# A minibinder for the Stappiaceae tail terminator

The target is the tail terminator from Stappiaceae.

Target sequence: MAHIRTQVRDAVEAALKGLPSTAERVFVTRTYPLEHKRLPALLIYILDEQSQPAEMGPGRDIERQMSITVEAIADGRGFDDELDQIAVEVEGALAGSHYLNGLVKELYLQSSNLNLATGRDRGEKRTGVLTLSFTVLAVTPEADPQTAH

Starting binder: SNHFRIPISEEMSFEEVKQALEEFLREAKRLRALYPGNPEVVKDADELIETAQNFLDLLEQNAESQFSKPIQYFALEFSQEALKDIQEKIDAAQ

Folding the sequences together gives this model.
Amino acid sequence: MAHIRTQVRDAVEAALKGLPSTAERVFVTRTYPLEHKRLPALLIYILDEQSQPAEMGPGRDIERQMSITVEAIADGRGFDDELDQIAVEVEGALAGSHYLNGLVKELYLQSSNLNLATGRDRGEKRTGVLTLSFTVLAVTPEADPQTAH
Amino acid sequence: SNHFRIPISEEMSFEEVKQALEEFLREAKRLRALYPGNPEVVKDADELIETAQNFLDLLEQNAESQFSKPIQYFALEFSQEALKDIQEKIDAAQ
Repeated sequence: MAHIRTQVRDAVEAALKGLPSTAERVFVTRTYPLEHKRLPALLIYILDEQSQPAEMGPGRDIERQMSITVEAIADGRGFDDELDQIAVEVEGALAGSHYLNGLVKELYLQSSNLNLATGRDRGEKRTGVLTLSFTVLAVTPEADPQTAH
Repeated sequence: SNHFRIPISEEMSFEEVKQALEEFLREAKRLRALYPGNPEVVKDADELIETAQNFLDLLEQNAESQFSKPIQYFALEFSQEALKDIQEKIDAAQ
């Protein structure tokens, strides 16, 4: 059984694969693109976790607040509308996942950030990265970080 | 016959990432110029030239703090795989 962080990352990946805009171009960690149609794509990773005991005493649980990042990369004419459509699809899929099928206690969008560039040809070719940061609360026994409560 | 490659790691500095993207761009232009009669090479090289330039523009027009190491790593791996595909098409045509 994998660590709860791995289970959360895999559940987010599973929830986001097959979305209309990004299809199977969903990458966790340092995976390579699998298809020749390379963009738009999603990257999924966990940057940090803040943990604290849920109670005192032996056999206690650990509350784990994780920051899950979903980055969308798009280029071409209309990339900004495409990134907003990807946001609709990603936010809808995660909200509709029912707390990653009960794996976590909380899941919500914390922030959205857009970085873009105009092309050297008067902005006709463009690219951007939309960064969606989600907060997730998971609870595991202290001795069994692979077991979701 | 020798394929161009750059060692890629998430420990590369922001400037090293931009320099690597410039090298990918330069190599794609070189291969395009060497194989102008191969339409698959020309098409793929044009796509890589555009994409590598887009990644460069993105990194140059925004602050370093706006980019995670995973996004920087993706840009490099994406570009290296695209270049590798071009090289394989060149090899297959010979």

All structures and effects on binding described here are computed, and none has been tested experimentally.

## Helix 2, helix 3 and the loop between them

Round 1 makes D57M+F78D in the starting binder, the first parent, and is predicted to bind worse. On helix 2, M57 trades a salt bridge with target R120 for packing against R126. On helix 3, D78 pairs with target R38 and hydrogen-bonds to Y32, but loses the phenylalanine's contact with L39. Either mutation could be responsible.

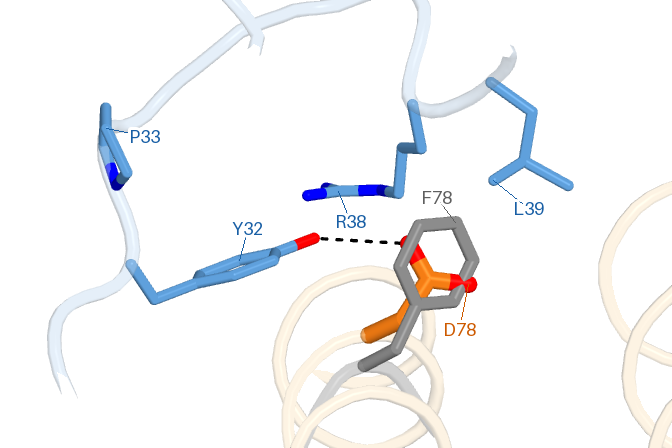
F78D beside target Y32, P33, R38 and L39, with the old side chain gray, the new one orange and target residues blue. Dashes in these pictures mark polar contacts in a single prediction; the discussion ignores those that don't recur across predictions.

In round 2, F74L+E77Y on helix 3 underperforms in silico. The parent's F74 spreads across target F27, L39, A41, L43 and I73, a hydrophobic patch built mostly from strands. Leucine reaches only F27 and L43. Since Y77 lies against target Y32 as the glutamate does, poorer coverage of the patch is the likelier cause, though it is not isolated.

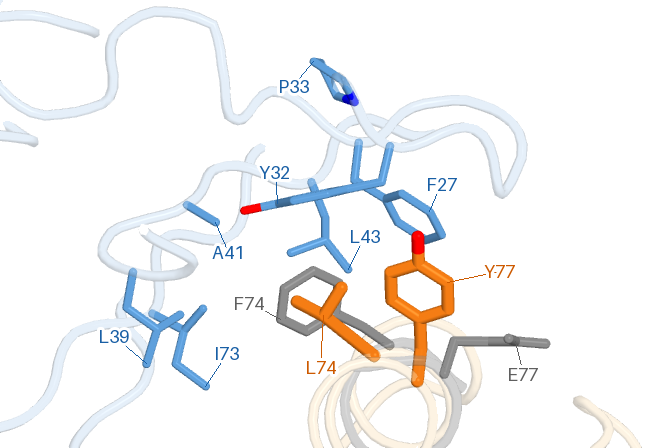
F74L+E77Y with target F27, Y32, L39, L43 and I73.

Round 3 places Q61F on helix 2, and the modelled interaction gets weaker. Glutamine rests on target A117 and hydrogen-bonds to the backbone of T118. Phenylalanine packs against T118 but cannot form that bond, suggesting that this stretch of backbone prefers a polar partner.

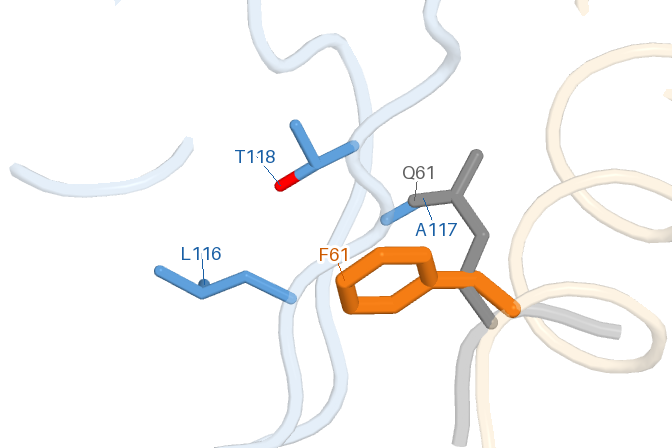
Q61F beside target L116, A117 and T118.

Round 4 combines N62Y in the connecting loop with F74L, and the predicted effect is strongly negative. In the parent, N62 contacts target N115 and hydrogen-bonds to the L116 backbone, while F74 covers the hydrophobic patch. The variant cannot be placed reliably on the target, so its contacts are unknown and the damage cannot be apportioned.

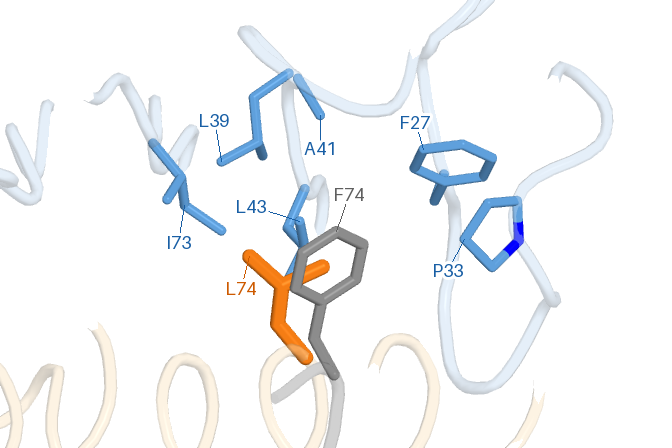
F74L laid onto the parent's pose, with target F27, L39, A41, L43 and I73.

N62M, alone in round 5, is predicted to diminish binding. Methionine still touches target N115 but gives up the bond to the L116 backbone, and binder F67 loses its own contact with N115. The cost may come from these small losses acting together in this loop.

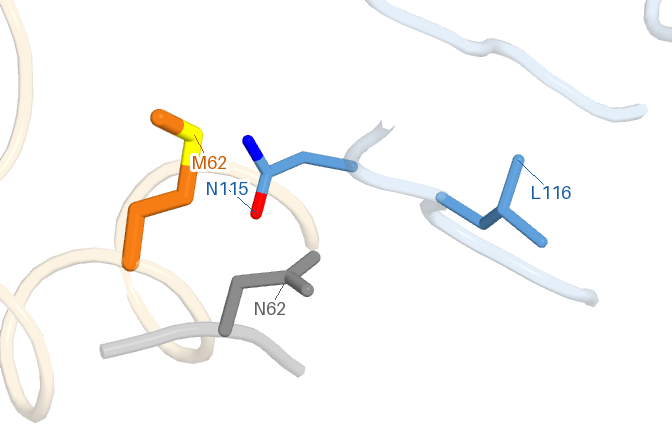
N62M next to target N115 and L116.

## Along helix 3

Round 6 tries D85H, which leaves predicted binding about the same. Aspartate and histidine both merely graze target H36, so in this parent there seems little to gain or lose.

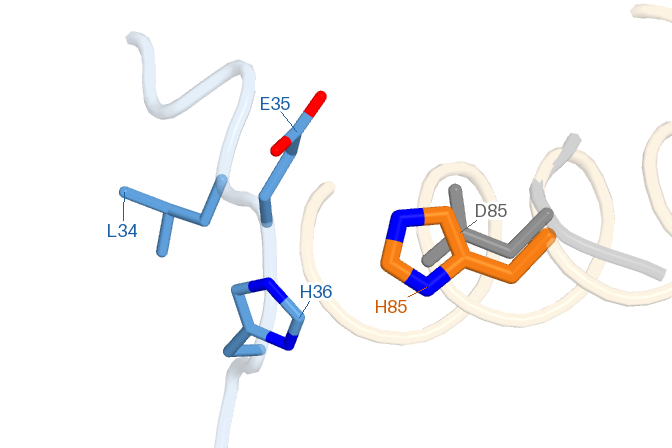
D85H near target L34, E35 and H36.

With F74I in round 7, the design is predicted to bind far worse. No dependable pose emerges, but this single mutation shows how much rests on position 74. Isoleucine, like leucine, is hydrophobic yet smaller than phenylalanine, and the target's patch probably needs the reach of a flat ring.

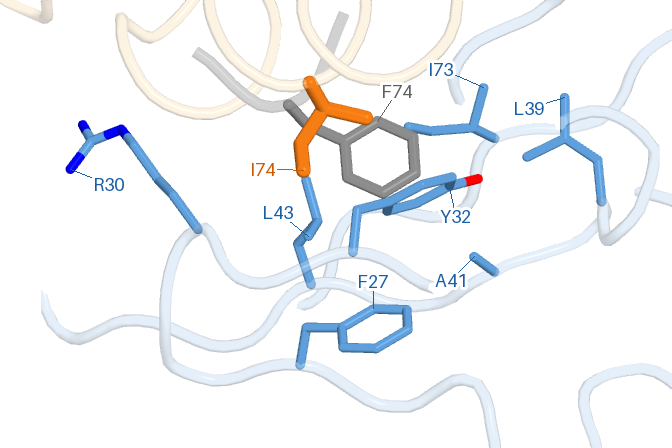
F74I with target F27, L39, A41, L43 and I73.

Round 8 introduces E81A, which is predicted to boost binding. The glutamate has no persistent partner, and alanine only brushes target L34, so direct contacts do not explain the gain. Alanine favors helices, and shedding a charge near target E35 may also help. The E81A variant becomes the parent.

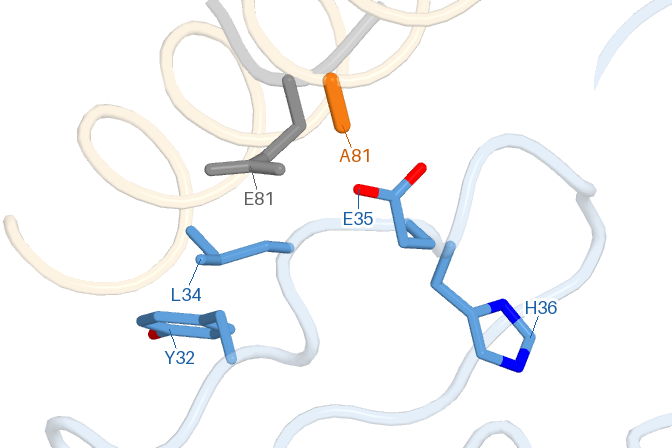
E81A beside target Y32, L34, E35 and H36.

## Helix 2 against the target's strands

In round 9, L58P makes the modelled interaction much weaker. Leucine nestles among target N115, L116, A117, T127 and V129, whereas proline reaches only A117 and T118. The pose shifts, and binder Q61 loses its bond to the target's T118 backbone. Proline lacks the amide hydrogen a helix relies on, so distortion probably adds to the lost packing.

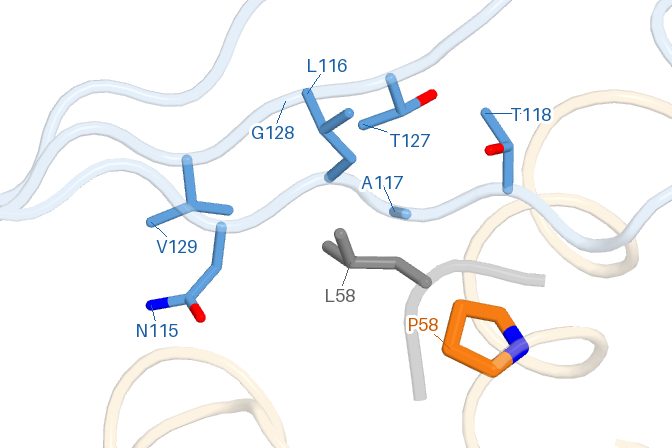
L58P among target N115, L116, A117, T118, T127 and V129.

## Around target R30 and Y32

Round 10 brings Y73M+E77H to helix 3 and outperforms the parent in silico. Both old side chains only skim target Y32 in the parent, and both new ones pack against it. Binder F74 and F78 gain contact with target P33, and binder A82 with target H36, although binder D85 loses a salt bridge to target K37. A closer fit along this target loop plausibly outweighs that loss. Both mutations are carried forward, their separate shares unknown.

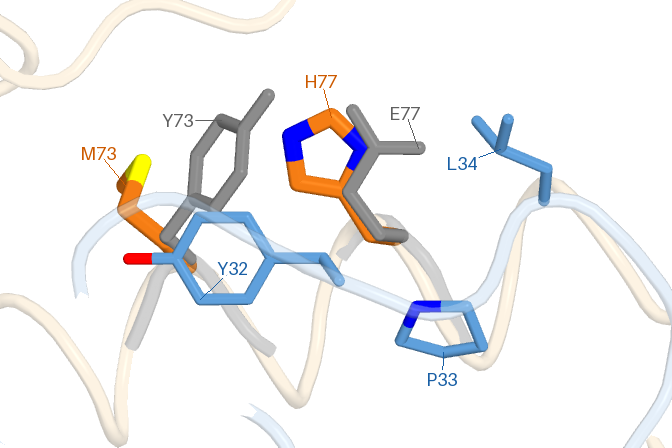
Y73M+E77H beside target Y32, P33 and L34.

E10D, in a binder loop, has an essentially neutral predicted effect in round 11. The shorter acid gives up packing against target R30 but keeps the salt bridge, so the contact appears tolerant of side-chain length.

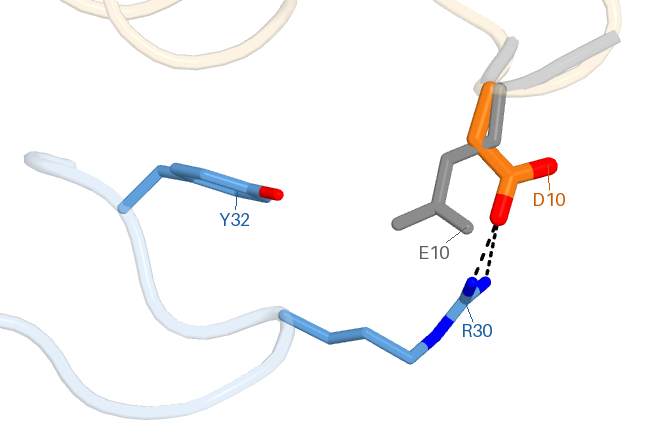
E10D with target R30 and Y32.

## The face of the target's strands

Round 12 puts I71F on helix 3, and the modelled interaction is about as strong as before. The binder's isoleucine contacts target L43, E71, I73 and V129, while phenylalanine keeps only I73 and V129. New packing nearby, including binder F67 on target V129 and binder P70 on target T29, may compensate. The parent keeps isoleucine.

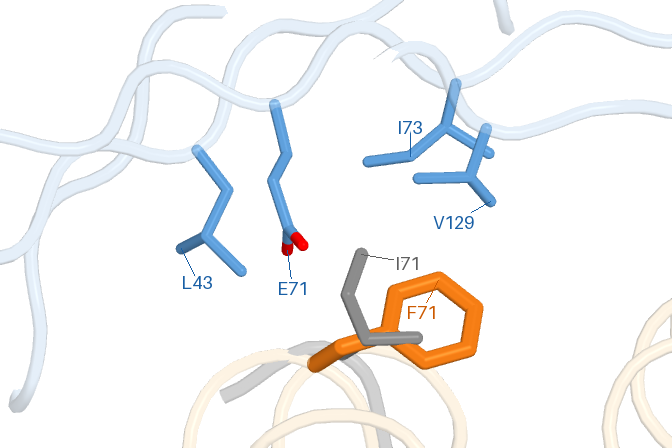
Binder I71F against target L43, E71, I73 and V129.

Round 13, L58W+N62S, is predicted to bind far worse. Tryptophan hydrogen-bonds to target N115 and reaches V129 but leaves L116, and serine fails to keep asparagine's bond to the L116 backbone. Binder N54 and Q61 also lose packing on target T127 and A117, respectively. The bulky ring may unseat helix 2, though its effect cannot be separated from the serine's.

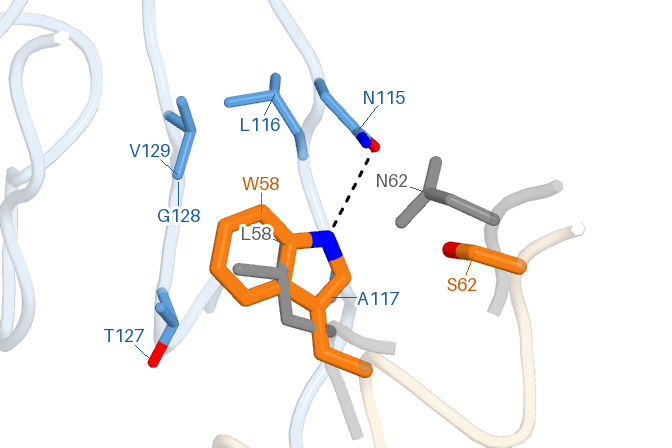
L58W+N62S with target N115, L116, A117, T127 and V129.

## The binder's loops

In round 14, P7D performs on a par with the parent in silico. Neither side chain makes lasting contact with the target, which fits the lack of an effect.

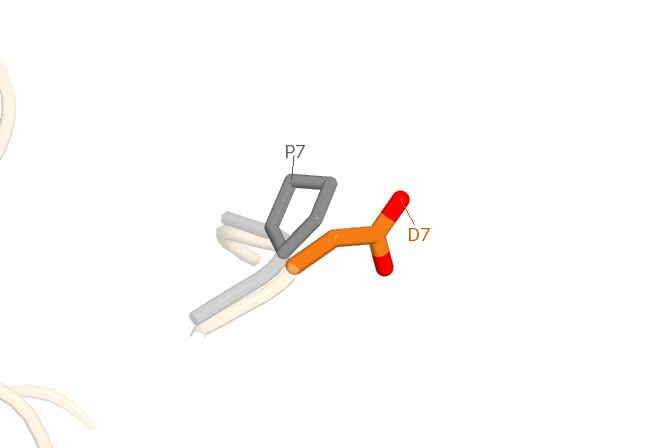
P7D, with no target residue close enough to be drawn.

Round 15 makes F67I in the connecting loop, and the modelled interaction gets stronger. Phenylalanine packs against target N115, which isoleucine hardly reaches, and binder Q66 and S68 lose hydrogen bonds to target N113 and Y45. The gains lie on helix 2: N54 hydrogen-bonds to target D75, and F55 settles onto target L39 and I73. A smaller loop residue may let that helix seat more closely. F67I joins the parent.

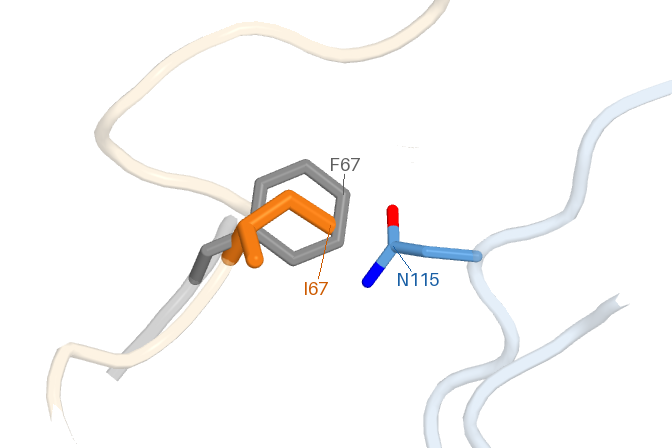
F67I next to target N115.

E10M in round 16 makes no appreciable difference to predicted binding. Glutamate forms a salt bridge with target R30 and a hydrogen bond with Y32, while methionine only grazes Y32. These polar contacts seem dispensable, perhaps because water competes for them.

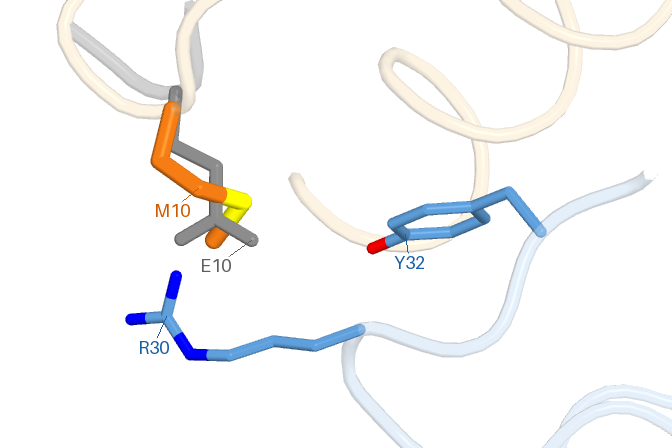
E10M with target R30 and Y32.

Round 17 tests N62I, which is predicted to bind about as well as the parent. Isoleucine replaces the bond to the target's L116 backbone with packing on N115, and binder N54 and Q61 gain packing on target D75 and T118. The bond is evidently not essential here. The contrast with N62M could reflect side-chain shape or the changed parent.

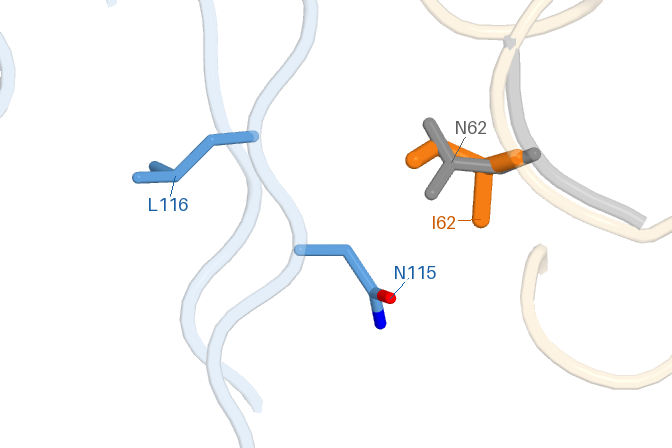
N62I beside target N115 and L116.

## The interface as a whole

The best design of the series carries F67I+Y73M+E77H+E81A. It is predicted to bind far better than the start, with a confidently modelled interface.

Final sequence: SNHFRIPISEEMSFEEVKQALEEFLREAKRLRALYPGNPEVVKDADELIETAQNFLDLLEQNAESQISKPIQMFALHFSQAALKDIQEKIDAAQ

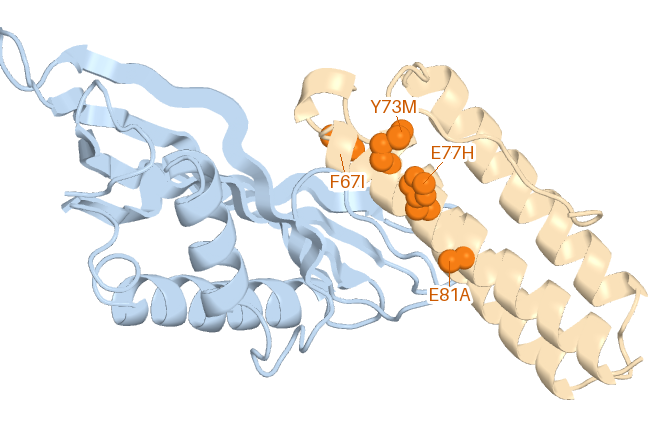
The final complex, target pale blue and binder pale orange, with side chains that differ from the start as orange spheres.

The predictions favor a hydrophobic core, with phenylalanine at binder position 74 spanning the target patch around F27, L43 and I73, and leucine at 58 against target L116, A117 and T127. Binder position 71 accepts isoleucine or phenylalanine. Along the target loop from Y32 to L39, they favor binder M73 and H77 together, a small, uncharged alanine at 81 and, less certainly, phenylalanine at 78. Isoleucine is preferred to phenylalanine at binder position 67.

Among the binder's polar residues, the predictions favor glutamine at 61, bonded to the target backbone. Asparagine is a sound choice at 62, although isoleucine matches it in the final design, and positions 7, 10 and 85 tolerate the substitutions tried. They argue against smaller aliphatic residues at 74, proline at 58, phenylalanine at 61, methionine at 62, and the pairs L58W+N62S and D57M+F78D.